# Tuning a minibinder against a Solanum GRF-type domain-containing protein

The target was a GRF-type domain-containing protein from Solanum.

Target sequence: MSNASLNRICNNENDPMLHLTMRCKHGDLMQLQTSWSEDNPARRFWSCPRFHENSCKFFRWRDLEEIDMQFKFVIPRLANRIKELEEALQFYKTKEKKMKFLEKKGDQALIRM

Starting minibinder: SKERIEKIEKLKAEIYELMKKGEDEETLKKIKNKALEILDLMIVEFENYPEDKDDAEYLKSIVENLKLNNQNYWNTKVVIQLILQFYLLAAAL

All structures and binding effects described here were predicted by computation, and none was measured.

## Round 1: V79S

V79S, in the binder's fourth helix, was predicted to impair binding severely relative to the starting design, which remained the baseline. Val79 had rested against Phe71 and Ile75 of the target, whereas the serine variant could not be placed reliably. A small hydroxyl side chain was probably poor cover for this hydrophobic patch.

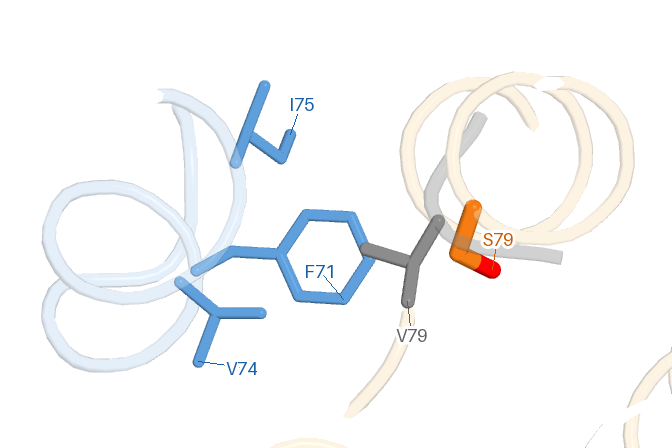
V79S beside target Phe71, Val74 and Ile75, with the old side chain gray, the new one orange and target residues blue. The close-ups each come from a single predicted structure, whose polar contacts are dashed; the description keeps to bonds found in a majority of the models.

## Round 2: V78Y

The neighboring mutation V78Y gave a poorer predicted binder and was dropped. Val78 had only grazed target Cys10, Ala42 and Ile75, and with tyrosine the binding mode became uncertain. Light contact need not mean room for an aromatic ring, and crowding may have been the problem.

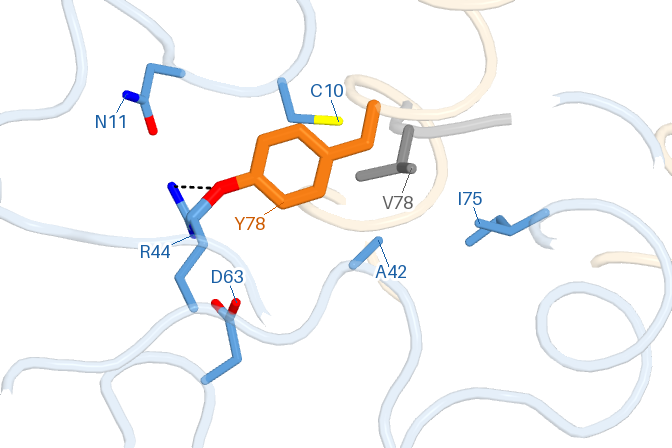
V78Y with target residues including Cys10, Ala42 and Ile75.

## Round 3: I83L

I83L left predicted binding essentially unchanged, so the baseline stayed. Leucine packed against target Leu78, which isoleucine had barely reached from helix 4. The pose also shifted: binder Leu66 met target Phe71, while binder Tyr58 and Ile62 lost their hold on Leu78. The gains and losses seemed to cancel.

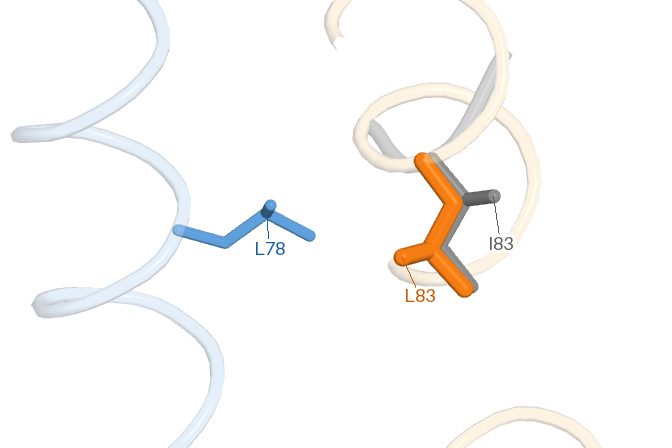
I83L next to target Leu78.

## Round 4: N69V/N75S

N69V/N75S was computed to be strongly unfavorable and was discarded. Binder Asn69, in a loop, had touched target Phe71. Asn75, in helix 4, had packed against target Ile67 and Phe71 and hydrogen-bonded to the backbone of Asp68. No dependable complex emerged for the variant, and the damage could not be assigned to either mutation alone.

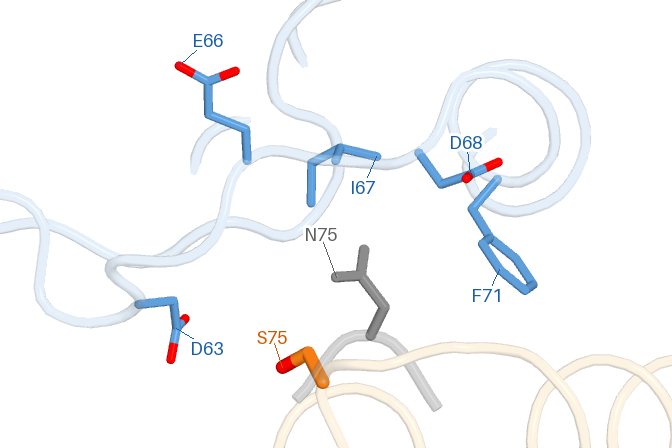
The N75S mutation near target Ile67, Asp68 and Phe71.

## Round 5: N75D

With N75D alone, the design was expected to be a much weaker binder, and the baseline stood. Aspartate resembles asparagine in shape, but its side chain is charged and cannot donate a hydrogen bond. The variant's pose was unreliable, though a carboxylate would plausibly be unwelcome against target Ile67 and Phe71, with acidic Glu66 and Asp68 nearby.

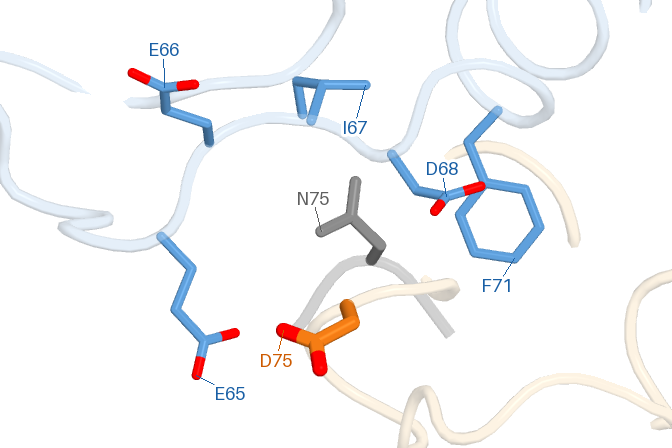
N75D overlaid on the earlier design's pose, with target Glu66, Ile67, Asp68 and Phe71.

## Round 6: L82E

L82E was expected to hurt badly and was not kept. From helix 4, binder Leu82 had nestled among target Ile9, Leu78 and Ile82. The glutamate variant had no convincing bound arrangement. Burying a charge among these aliphatic side chains would likely strip away its water without offering a polar partner in return.

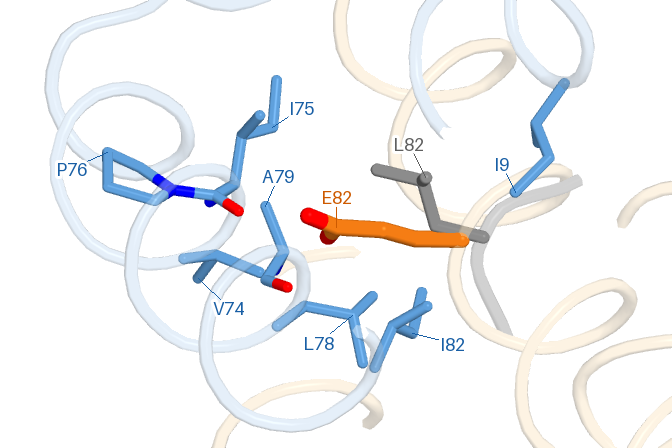
L82E superimposed on the earlier design's pose, among target Ile9, Leu78 and Ile82.

## Round 7: Q81F

Q81F was predicted to impair binding, leaving the starting design as the baseline. Binder Gln81, in helix 4, had hydrogen-bonded to the backbone of target Ile9. A phenyl ring cannot supply that bond and adds bulk. Either could have mattered, but the variant's placement was too uncertain to tell.

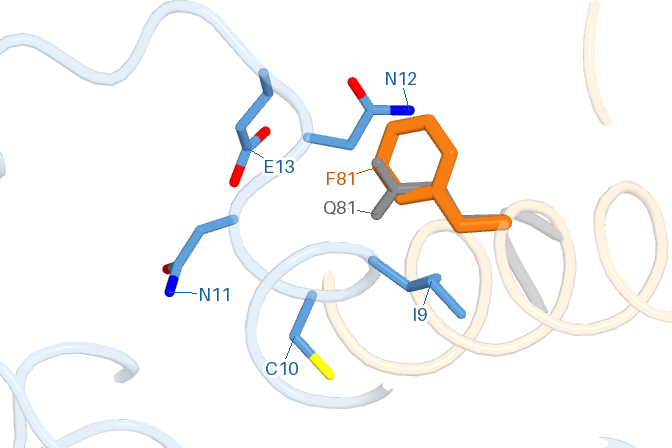
Q81F alongside the target stretch from Ile9 to Glu13.

## Round 8: N75Y/K77T

N75Y/K77T produced a far better predicted binder and became the baseline. Tyr75 gave up asparagine's hydrogen bond to the target Asp68 backbone, kept the packing against Ile67 and Phe71, and reached Ala42 as well. Binder Lys77 had only brushed target Asn12, and threonine made no lasting contact. Elsewhere, binder Glu23 gained a salt bridge to target Arg62, while binder Tyr58 let go of target Arg77 and Leu78.

An aromatic ring filling a largely nonpolar site more fully was an appealing explanation. However, neither of these helix 4 mutations was tried alone, so the credit belonged to the pair.

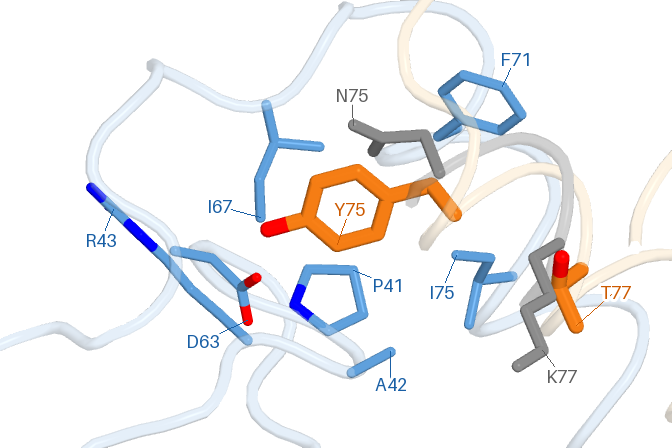
N75Y/K77T with target residues including Ala42, Ile67 and Phe71.

## Round 9: T76I

T76I was predicted to improve binding and was carried forward. Threonine had scarcely touched target Phe71, whereas isoleucine packed against it, suggesting that the larger, nonpolar side chain covered the ring better.

The pose shifted too, so the gain may not have been purely local. Binder Glu51 and Asp52 formed salt bridges with target Arg81, and binder Asp55 with target Arg77. Meanwhile, binder Glu23 lost its bridge to target Arg62, and binder Ile62 left target Val74 and Leu78.

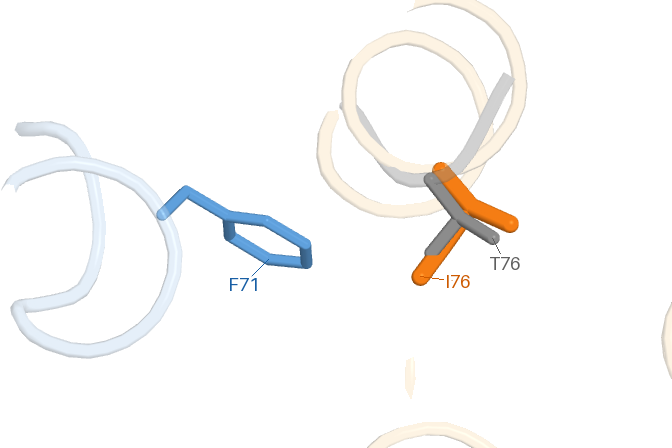
T76I beside target Phe71.

## Round 10: N72Q

N72Q was computed to be unfavorable and was set aside. Like asparagine, glutamine at this helix 4 position hydrogen-bonded to target Asp68 and lay against Phe71, and it added packing with Asp68. Binder Ile62, however, lost contact with Phe71. The longer side chain may have disturbed the fit around that ring.

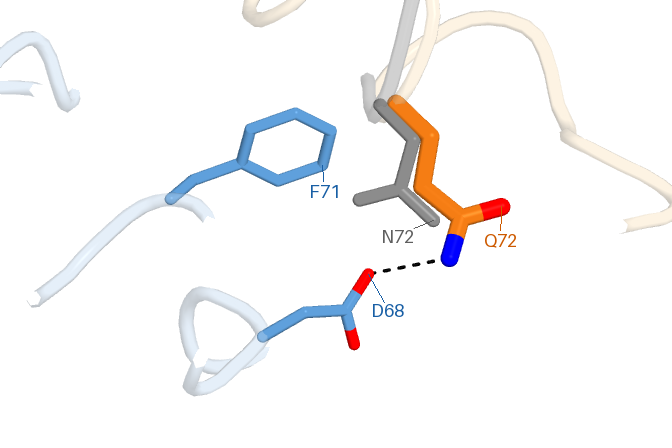
N72Q with target Asp68 and Phe71.

## Round 11: V79I

V79I was expected neither to help nor to hurt, and valine stayed. In this baseline, Val79 contacted target Ile75 and Leu78; isoleucine also reached Phe71 and Val74. Together with the serine result, this suggested that the position needed a hydrophobic side chain, but that valine was already large enough.

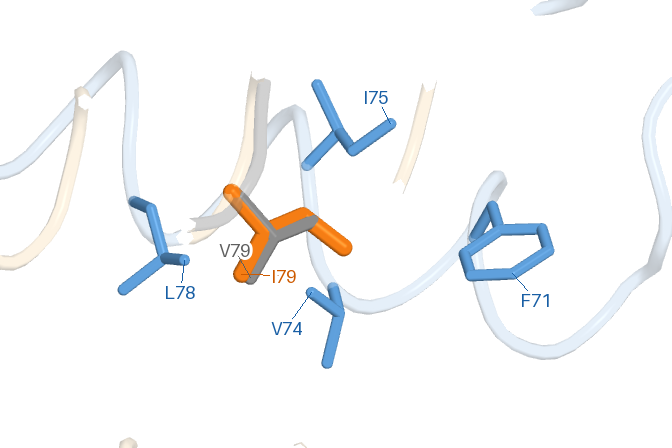
V79I among target Phe71, Val74, Ile75 and Leu78.

## Round 12: Y49K/W74R

Y49K/W74R made a far poorer predicted binder and was rejected. Binder loop position 49 had no stable target contact with either side chain. Binder Trp74, in helix 4, had packed against target Cys10 and Arg44 and hydrogen-bonded to the Ala42 backbone, whereas arginine merely skimmed target Arg44 and Arg62. Other contacts rearranged, including loss of the salt bridge from binder Glu51 to target Arg81.

Trading a broad indole ring for a positive charge near target arginines was the likelier cause, although an effect of Y49K could not be excluded.

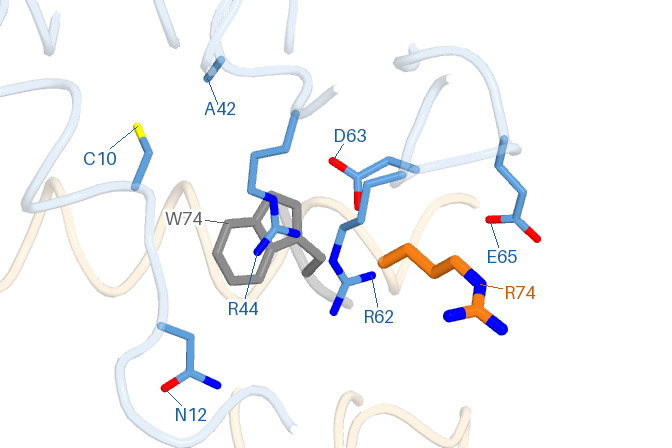
W74R near target Cys10, Ala42, Arg44 and Arg62.

## Round 13: D52V

The D52V variant was expected to be a stronger binder and became the baseline. Asp52, in helix 3, had formed a salt bridge with target Arg81, while valine had no persistent target contact. Binder Asp55 now packed against Arg81 but lost its bridge to target Arg77, and binder Leu59 met target Leu78.

Binder Tyr16 and Lys20 also parted from target Asn14 and Pro16, and binder Glu23 approached the like-charged target Asp15. These mixed changes did not clearly explain the gain, though helix 3 may have settled more favorably.

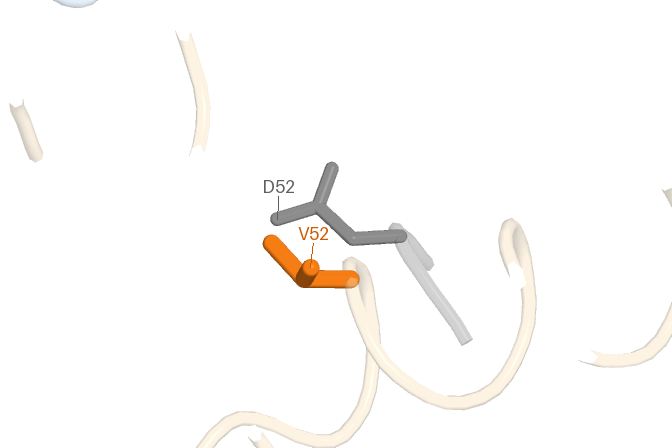
D52V, with the earlier binder overlaid on the variant's pose and no target residue close enough to draw.

## Round 14: L59M

L59M was computed to be neutral and was not adopted. Both side chains reached from helix 3 to target Leu78, although binder Val79 lost contact with target Ile75 in the variant. Flexible, nonpolar methionine apparently did much the same job as leucine.

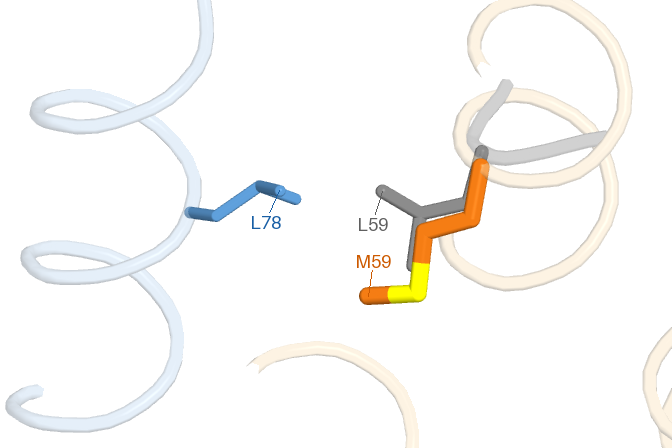
L59M next to target Leu78.

## Round 15: A92E

A92E made no appreciable difference to predicted binding, so alanine remained. Glutamate, at the end of helix 4, preserved the contact with target Leu89 and added a salt bridge to target Lys93. Ion pairs at the edge of an interface often contribute little because water competes for both charges, which may have applied here.

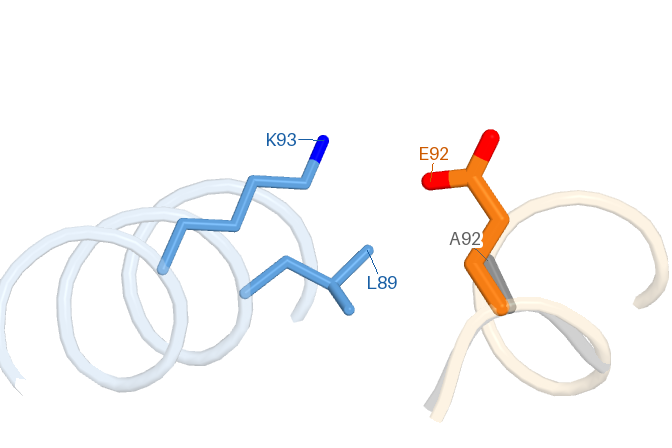
A92E with target Leu89 and Lys93.

## Round 16: L59Y/L89F

L59Y/L89F was predicted to bind about as well as the baseline, which was retained. Binder Tyr59 lay against target Leu78, as leucine had. Binder Phe89 kept the contacts with target Ile82, Leu85 and Glu86 and added target Leu89, while binder Leu93 picked up target Ala88. Both sites seemed to accept rings without benefit, unless opposing effects had cancelled.

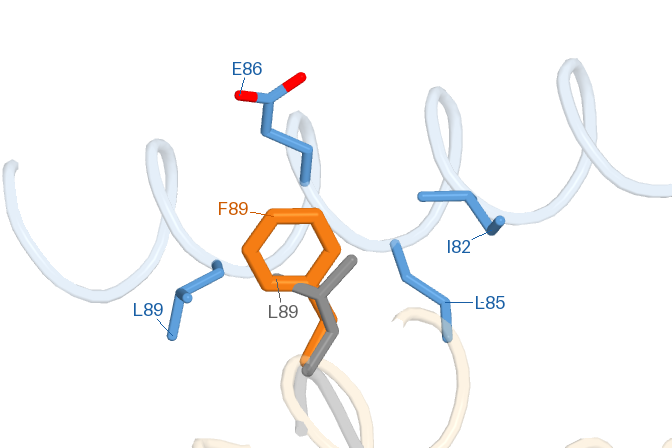
L89F facing target Ile82, Leu85, Glu86 and Leu89.

## Round 17: Y75F/A92S

Predicted binding held steady with Y75F/A92S, and neither mutation was kept. Phe75 matched tyrosine's packing against target Ala42, Arg43, Asp63, Ile67 and Phe71, and Ser92 touched target Leu89 just as alanine had. This suggested that the ring at binder position 75 mattered more than its hydroxyl group.

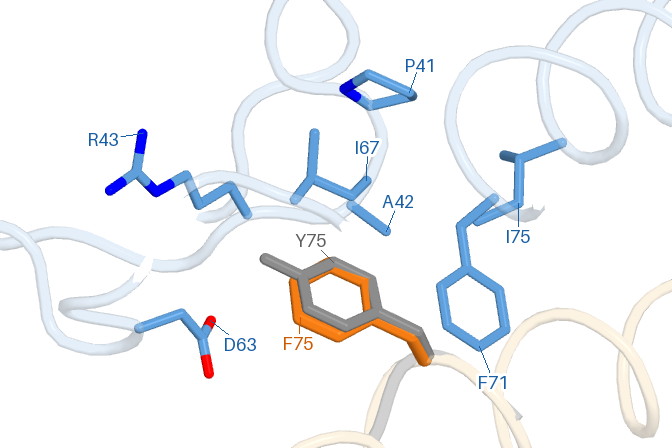
Y75F amid target Ala42, Arg43, Asp63, Ile67 and Phe71.

## Round 18: Q71N/Q85Y

Q71N/Q85Y, both in helix 4, gave neither a better nor a poorer predicted binder, and the baseline stood. Binder Asn71 hydrogen-bonded to target Glu65, which glutamine had hardly reached. Binder Tyr85 retained the packing against target Ile9 and Ile82, and both touched and hydrogen-bonded to target Glu86. The new bonds may simply have replaced equally good ones to water.

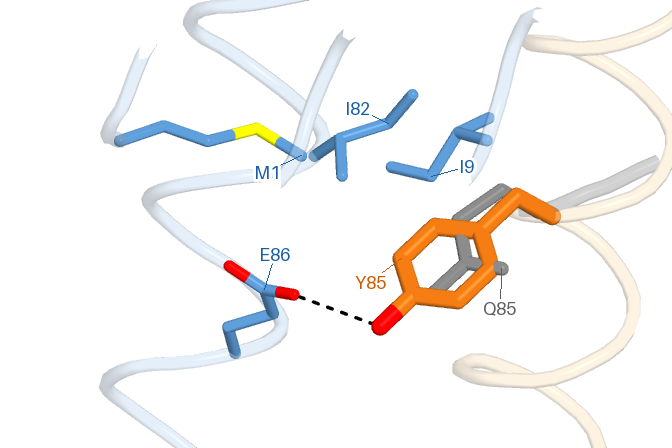
Q85Y with target Met1, Ile9, Ile82 and Glu86.

## Round 19: Q71K

Q71K was computed to have essentially no effect and was not taken up. Lysine turned glutamine's glancing contact with target Glu65 into packing and a salt bridge. As with asparagine, engaging this acid brought no evident advantage, perhaps because the attraction only repaid the cost of desolvating and ordering the side chains.

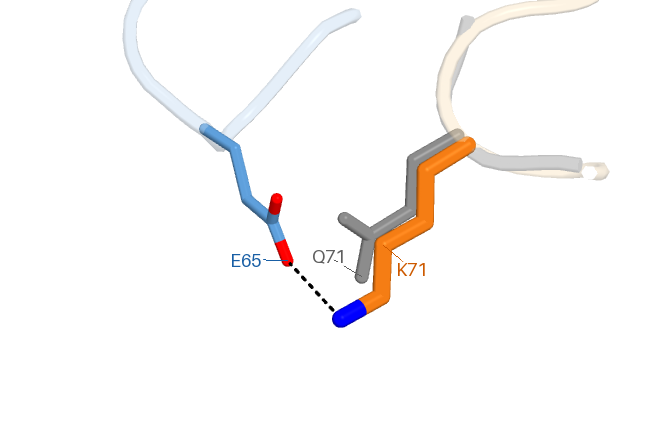
Q71K beside target Glu65.

## The best design and what the target wants

The best design came from round 13, carried D52V/N75Y/T76I/K77T, and was a far better predicted binder than the start.

Final sequence: SKERIEKIEKLKAEIYELMKKGEDEETLKKIKNKALEILDLMIVEFENYPEVKDDAEYLKSIVENLKLNNQNYWYITVVIQLILQFYLLAAAL

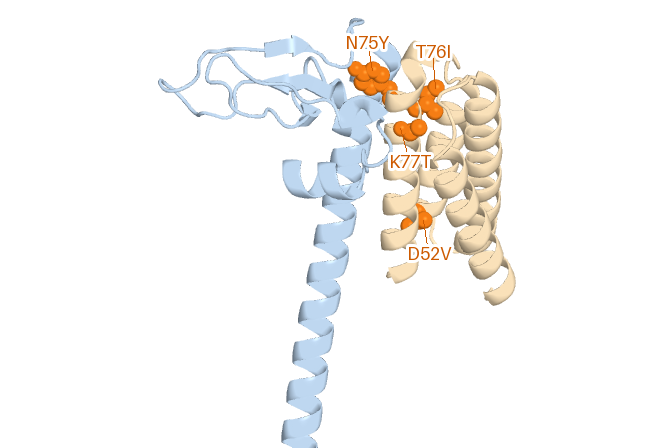
The final complex, with the target pale blue, the binder pale orange and the side chains changed by D52V/N75Y/T76I/K77T as orange spheres.

The predictions favored a largely hydrophobic face on binder helix 4. At one end, Trp74 lay against target Cys10 and Arg44 and bonded to the Ala42 backbone. Beside it, either tyrosine or phenylalanine at binder position 75 spanned target Ala42, Ile67 and Phe71, always tested together with binder Thr77. Isoleucine at 76 and valine or isoleucine at 79 also covered target Phe71. Further along, binder Leu82 met target Leu78 and Ile82, and leucine or phenylalanine at binder position 89 continued the nonpolar strip.

Around this core, the models preferred a compact valine to tyrosine at binder position 78, asparagine to glutamine at 72, and a glutamine able to bond to the target backbone at 81. In helix 3, valine was favored over aspartate at 52 for unclear reasons, and position 59 tolerated several large, mostly nonpolar side chains.

The predictions argued against acids at binder positions 75 and 82, serine at 79, bulky rings at 78 and 81, and probably arginine at 74. Extra hydrogen bonds or salt bridges from positions 71, 85 and 92 brought no computed gain. They favored, above all, well-fitted nonpolar cover around target Phe71, with the aromatic side chains at binder positions 74 and 75 left in place.